The binder covers a largely hydrophobic β-sheet face of PhnG, a phosphonate C-P lyase system protein from Bacillaceae, along with an exposed edge strand of that sheet and the charged helices beside it.

Target sequence: MEQTLRSEVLAEAPLEELVQWVGQIEEVAEVTVMKKPELGLVMMRVKESVEEQMFNLGELLITECTVSVDGDLGFSAILGQHEQKGKALAIIDAVLHSPSIKWVDIKIEIEKWLEVKRHQQEFEKKKQFVMMNRTKVNFDVMDE

The starting design is a 77-residue minibinder: DRFLEILKQLLKQIEDVFERRLAQGGGLSEEQKQRYRRFLEALRELLKGEKKNSKYSFKIDKEGNRWIIEATFKPPQ

Computed backbone of the complex, before any changes:
Amino acid sequence: MEQTLRSEVLAEAPLEELVQWVGQIEEVAEVTVMKKPELGLVMMRVKESVEEQMFNLGELLITECTVSVDGDLGFSAILGQHEQKGKALAIIDAVLHSPSIKWVDIKIEIEKWLEVKRHQQEFEKKKQFVMMNRTKVNFDVMDE
Amino acid sequence: DRFLEILKQLLKQIEDVFERRLAQGGGLSEEQKQRYRRFLEALRELLKGEKKNSKYSFKIDKEGNRWIIEATFKPPQ
């Protein structure tokens, strides 16, 4: 599984399952919060280069977190207000990128679990795509 | 780069939000929908890592707890 895909699968995983991994990590490591989970904004804009007109597309809430797990830094950024999930993702990020031998076994198990989550998420997206296509016919015809 | 990995994952989440908004369609004018589609197209090209698309450029600024993601569209040559 590619690193970018792993991050995507993790960000969509249920909090309850992330917390279970965090519990195992915390049993054998010291976690220090470097930056508390903080709420921020993502502002999205479109600009026309000729006329330089700006159009706001909206704003999204974002939660960011930074932790240290036995001295290895972990980071997270997720859309929405998800303080517990932000912290959990940051802790898991630190372990997945740590060079420490103590994490070899748990990394293997997390990757097995991520493969299961990836398949579940792909199946769920196919279901949602079928539902959305029943309402999108006019858009696709006009763009081609 | 680990920061870049997190950023790409965040941009993917934003892509998913825009796809859902377009699919629902409620409350958006045709002009707004077209802007969403153009932004989505540009975002997908950015996530592929290809520099050759001359239609778009991106600016991503982070200042404290604020991110500004701006797509600039160029007219056809």

The binder's first helix lies across the sheet, its second helix meets target F55 and L57, and its second strand pairs with the target's edge strand from L41 to S49. All structures and binding changes described here are computational predictions, not experimental observations. Each mutant is made from, and compared with, the best design so far, called the parent. Mutations are always in the binder.

Mutant 1, Q9->N/R35->N, is a better predicted binder than the starting design. In the first helix, the shorter N9 keeps its contact with target S7 but no longer reaches A11. In the second, N35 rests against target F55, as the arginine did. Binder E31 now also meets F55, and binder F73 and P75 settle against target E48, while binder R38 loses its salt bridge to E48 and I68 loosens from target R45. The gain may come from this resettling along the target's edge, though neither mutation can be credited alone. This mutant becomes the parent.

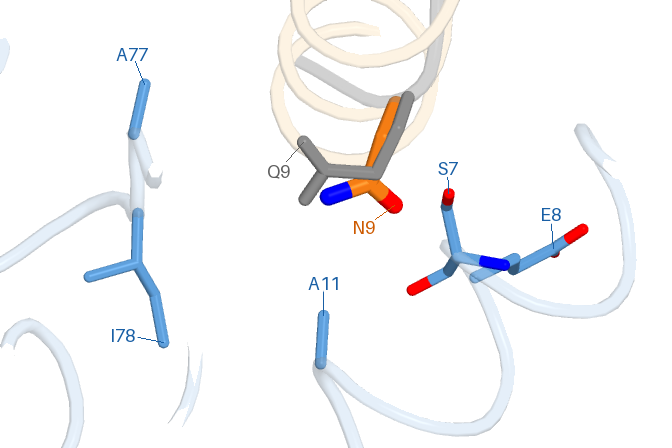
Q9->N near target S7, E8, A11, A77 and I78, with the old side chain in gray, the new one in orange and target residues in blue. Each close-up shows one of several predicted models, with close polar atoms joined by dashes; the description keeps to bonds found in a majority of the models.

Mutant 2, E5->A/N35->R/W67->F/A71->L, is a far poorer predicted binder. A5 cannot make the glutamate's hydrogen bond to target H97. On the pairing strand, F67 keeps the backbone bonds and still touches target V42 and I62, but it lacks tryptophan's ring NH and loses both the hydrogen bond and the packing with target E64. L71 preserves the strand pairing, and R35 still meets target F55. The lost hydrogen bonds are plausible causes, although the bulk added at 71 or the return to arginine at 35 could contribute. The parent stays.

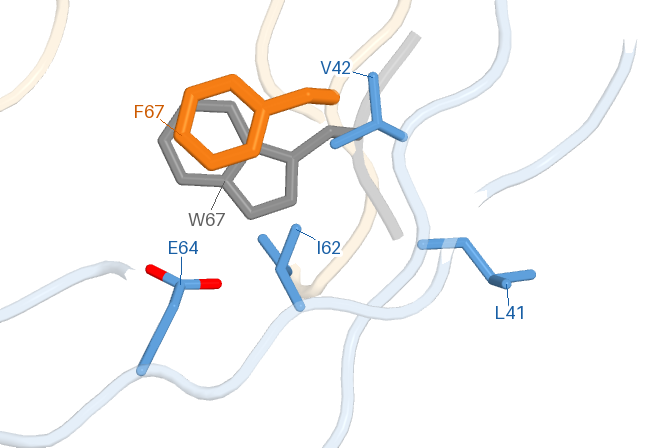
W67->F beside target L41, V42, I62 and E64.

With Q24->N/I68->M, mutant 3 is a better predicted binder. Position 24, in the first helix, has no lasting contact with the target in either form. On the pairing strand, I68 only grazes target M43 and R45, whereas M68 lies against both. Methionine is longer and more flexible than isoleucine, which probably lets it reach the neighboring methionine and the aliphatic stem of the arginine. That makes it the likelier contributor, and both mutations are carried forward.

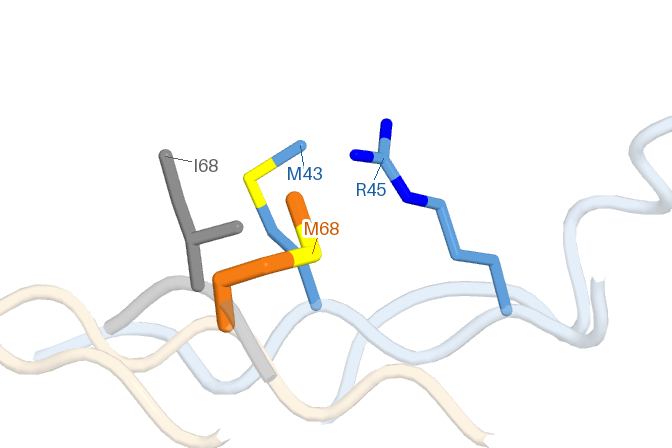
I68->M next to target M43 and R45.

Mutant 4, D16->K/F73->I, leaves predicted binding about the same. K16 replaces an aspartate that sat near the like charges of target E8 and E12, and forms salt bridges with both, but it also brings a positive charge near target K125. I73 keeps the backbone bonds to target K47 and S49, still touches E48 and adds V46, while binder T72 loses its contact with K47. The improved charge pairing brings no net gain in this combination, and the parent is kept.

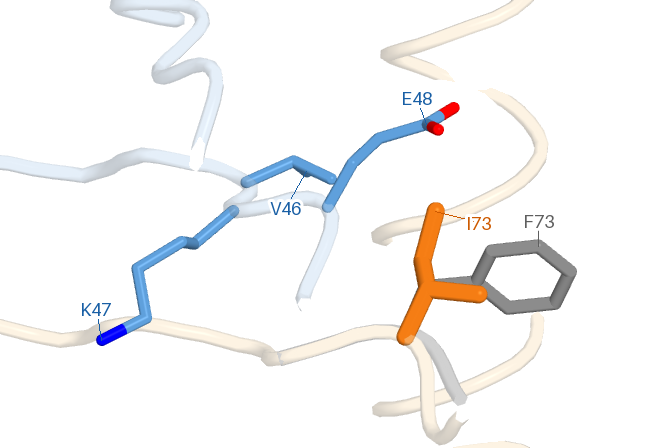
F73->I alongside target V46, K47 and E48.

Mutant 5, Q13->E/A23->P, is a poorer predicted binder. Binder Q13 hydrogen bonds to the backbone of target A77 and L79, and E13 keeps only the bond to L79. This fits the chemistry, since an amide can both donate and accept hydrogen bonds while a carboxylate only accepts. Position 23 is away from the target, but proline may distort the first helix, whose contact with target L60 passes from V17 to I14. Either mutation could be responsible, and neither is kept.

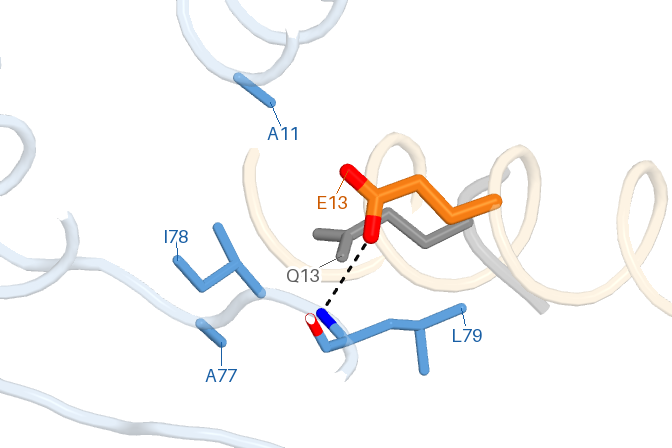
Q13->E with target A11, A77, I78 and L79.

E19->W/S57->Y also makes mutant 6 a poorer predicted binder. Neither position, in the first helix and first strand respectively, engages the target consistently before or after. Elsewhere, binder K12 trades packing against target E8 for a salt bridge, and I14 picks up target L60. These contacts do not explain the decline, and the mutant is dropped.

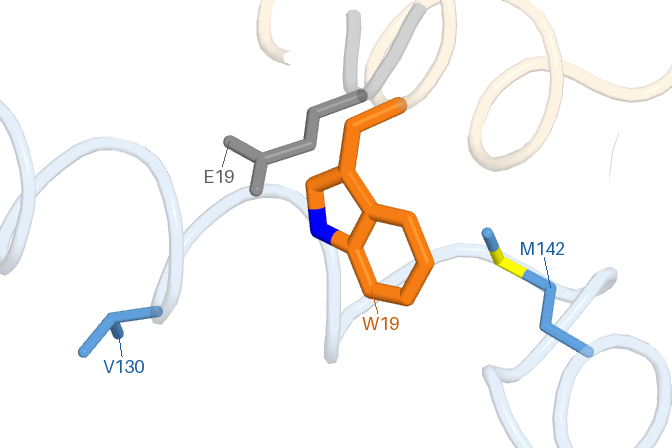
E19->W, shown with target V130 and M142.

For mutant 7, A23->L/E45->M, predicted binding is essentially unchanged. Both helical positions stay out of the interface, so the added hydrophobic surface finds no partner on the target. The parent remains.

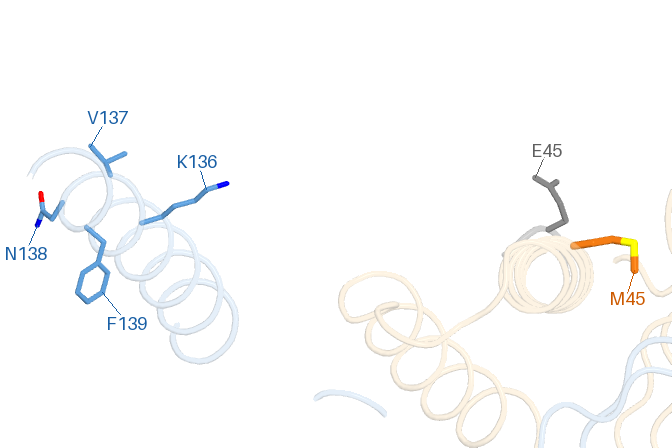
E45->M, shown with target K136, V137, N138 and F139.

Mutant 8, K8->G/L10->A/K48->M/K52->R, is a poorer predicted binder. Binder L10 sits on target I62 and L79 in the hydrophobic face, and alanine is too short to do more than brush them. G8, like the lysine, makes only glancing contact, and positions 48 and 52 stay clear of the target. The binder moves on the surface: Q13 loses its bond to target A77, V17 leaves L60 and W67 leaves I62, while N9 picks up A11 and the A77 backbone. Removing the leucine is a likely cause, though glycine may also weaken the helix. None of these mutations is retained.

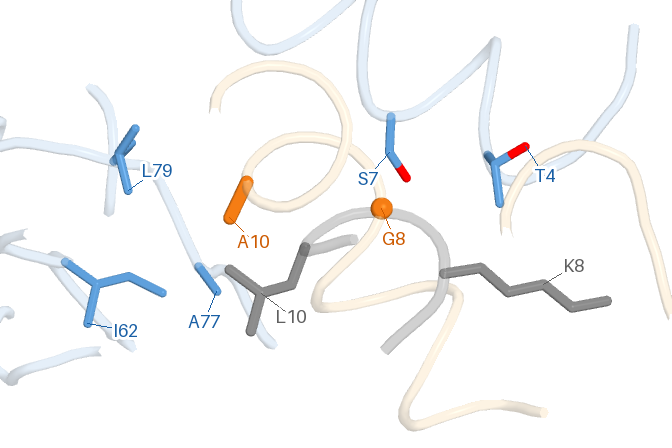
L10->A and K8->G with target T4, S7, I62, A77 and L79.

Mutant 9, L7->V/K55->P, is neither a better nor a poorer predicted binder. Position 7 in the first helix and position 55 in a loop make no regular contact with the target, and the interface appears to tolerate both mutations. The parent is unchanged.

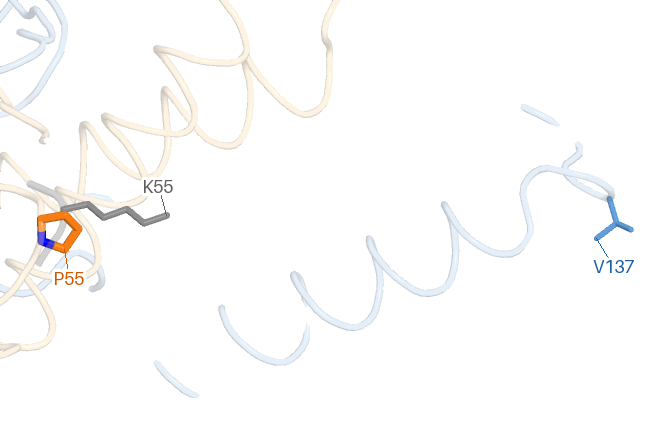
K55->P, shown with target V137.

In mutant 10, F58->V/E70->R, predicted binding again holds about level. Position 58, in the first strand, is outside the interface. On the pairing strand, R70 gives up the glutamate's salt bridge to target R45 and places a positive charge near K47, yet it still lies against both and also reaches M54. The extra packing may offset the less favorable charge, or this exposed salt bridge may be worth little. The parent stays.

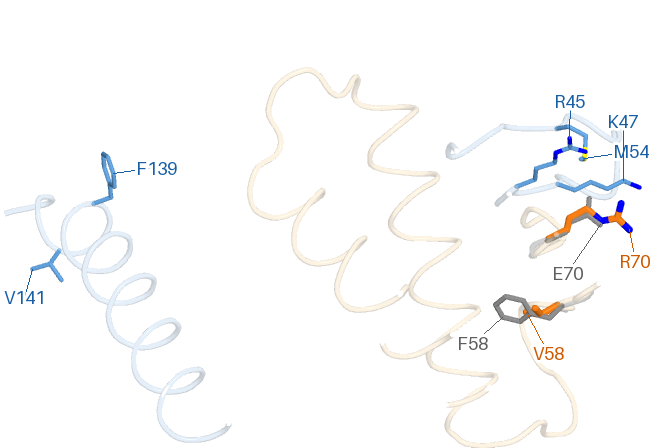
E70->R and F58->V with target R45, K47, M54, F139 and V141.

Mutant 11, K8->M/D16->K/E31->Q/Y36->N, is a better predicted binder. K16 again turns repulsion from target E8 and E12 into salt bridges, despite the nearby K125. The other mutations reduce direct contact: M8 loses a faint touch on target T4, and in the second helix Q31 and N36 only skim target F55 and L57. Meanwhile binder K12 gains contact with T4 and a salt bridge to E8, and binder R21 hydrogen bonds to the L57 backbone, perhaps using room left by the tyrosine. Since D16->K brought no net gain in mutant 4, the improvement cannot be assigned to it alone. All four mutations pass into the new parent.

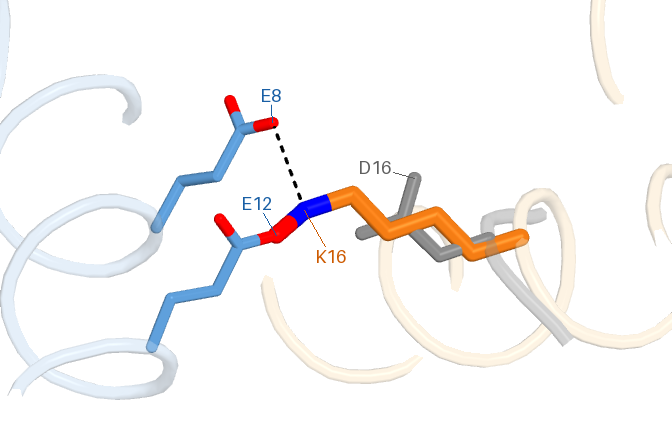
D16->K beside target E8 and E12.

Mutant 12, Q34->E/R38->H/F73->Y/K74->P, is a comparable predicted binder to this parent. E34 is off the interface and H38 only grazes target V46. Y73 keeps the phenylalanine's packing and backbone pairing but loses a further hydrogen bond to target S49. P74 now bonds to S49 through its backbone and touches V50, while binder P75 loses target E48 and V50. Contacts at the end of the strand seem to be exchanged with little net effect, and the mutant is not adopted.

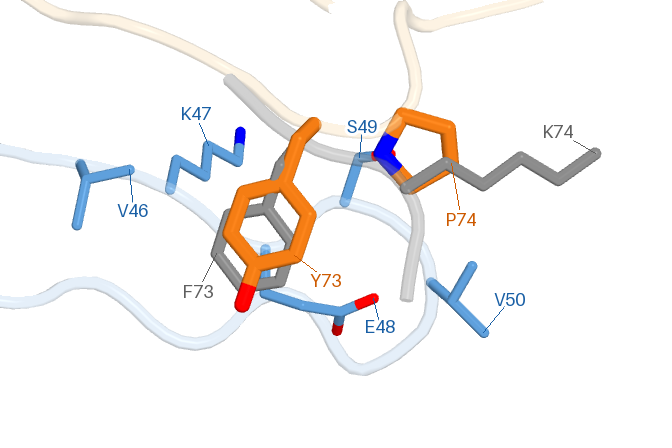
F73->Y and K74->P along target V46, K47, E48, S49 and V50.

Q34->E/F73->I, mutant 13, makes no appreciable difference to predicted binding. E34 again has no partner on the target. I73 preserves the backbone bonds and the contacts with target V46 and E48, though it no longer leans on K47, and binder N35, T72 and P75 each lose some packing. An aromatic ring appears unnecessary at 73. The parent is retained.

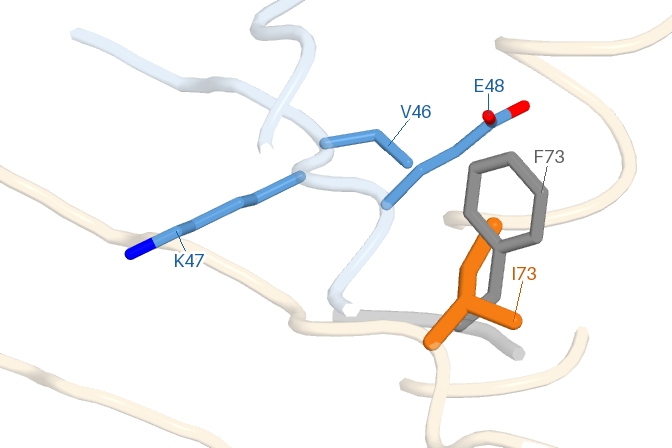
F73->I against target V46, K47 and E48.

Mutant 14, G25->P/N53->D, also matches the parent in predicted binding. Both positions are in loops away from the target, where neither the stiffer backbone nor the added charge alters a contact. Neither mutation is carried forward.

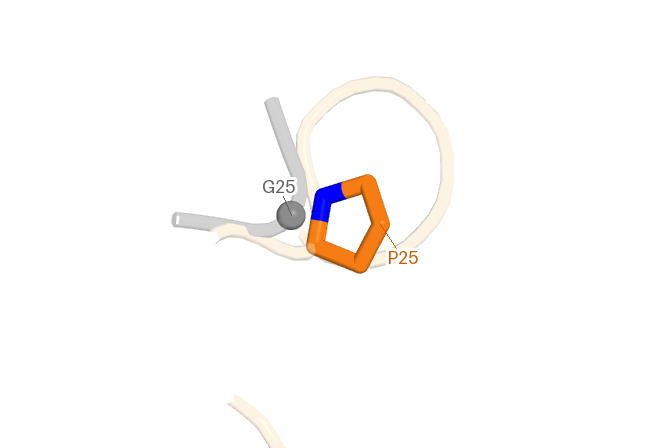
G25->P, with no target residue close enough to be drawn.

Mutant 15, E5->K/F39->Y, is a poorer predicted binder. K5 looks well suited, replacing a like-charge approach to target D93 with a salt bridge and still hydrogen bonding to H97, but it loses target Q3, and binder K12 loses T4. In the second helix, F39 sits among target M44, V46 and L57, whereas Y39 keeps M44 and L57 but exchanges V46 for R45. A hydroxyl may fit badly in this hydrophobic patch, though the two mutations are not tested separately. The parent stays.

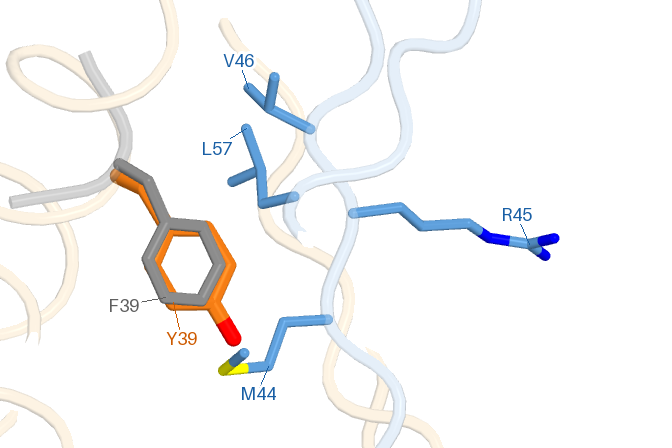
F39->Y among target M44, R45, V46 and L57.

With G25->P/F73->I, mutant 16 shows little change in predicted binding. P25 remains away from the target. I73 keeps its backbone bonds, but its packing narrows to target V46. Binder T72 and N35 lose contacts along the target's edge, Q31 regains target F55, and binder K62 comes near the like charge of target K35. As with the other mutants at 73, the strand pairing survives, which may be why the side chain matters little. The parent is kept.

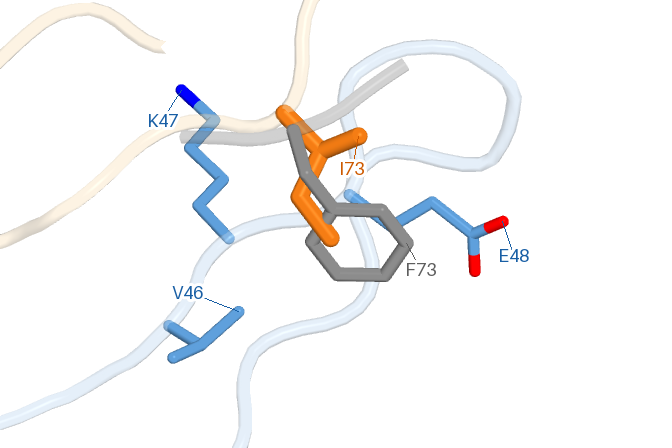
F73->I near target V46, K47 and E48.

The best design overall is mutant 11, which carries K8->M/Q9->N/D16->K/Q24->N/E31->Q/R35->N/Y36->N/I68->M. It is a far better predicted binder than the starting design, and its interface is modelled with confidence.

Final sequence: DRFLEILMNLLKQIEKVFERRLANGGGLSEQQKQNNRRFLEALRELLKGEKKNSKYSFKIDKEGNRWMIEATFKPPQ

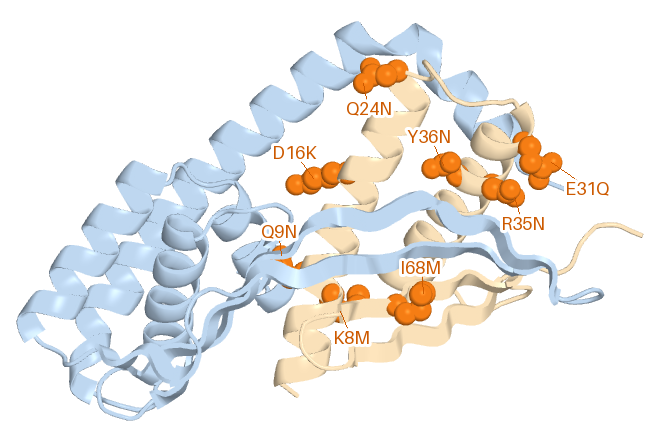
The final complex, with the target in pale blue, the binder in pale orange and the side chains that differ from the start as orange spheres.

The predictions favor a binder that extends the target's sheet and covers its hydrophobic face, although most side-chain preferences are inferred from mutations made together. Binder N65, W67, I69, A71 and F73 supply the backbone pairing with the target's edge from L41 to S49. Along this strand, the favored choices are tryptophan at 67, which offers both bulk and a hydrogen bond to target E64, and a long, flexible methionine at 68 against target M43 and R45. Position 73 accepts phenylalanine, tyrosine or isoleucine, and 70 tolerates either charge.

Over the face, the predictions favor substantial nonpolar side chains: binder L10 on target I62 and L79, V17 on L60, and F18 and F39 around M44 and L57. An amide at 13 suits the backbone of target A77 and L79. At the rim, the best design has glutamate at 5 bonding to target H97, asparagines at 9 and 35, and lysines at 12 and 16 facing the acidic E8 and E12, though added salt bridges do not reliably improve predicted binding. The changes to avoid are those seen in poorer predicted binders: shrinking L10, removing the hydrogen bond donors of Q13 or W67, replacing E5, enlarging A71, adding a hydroxyl to F39, and putting proline or glycine in the first helix. Mutations confined to positions outside the interface bring no predicted gain, and the pair that adds large aromatics there brings a predicted loss.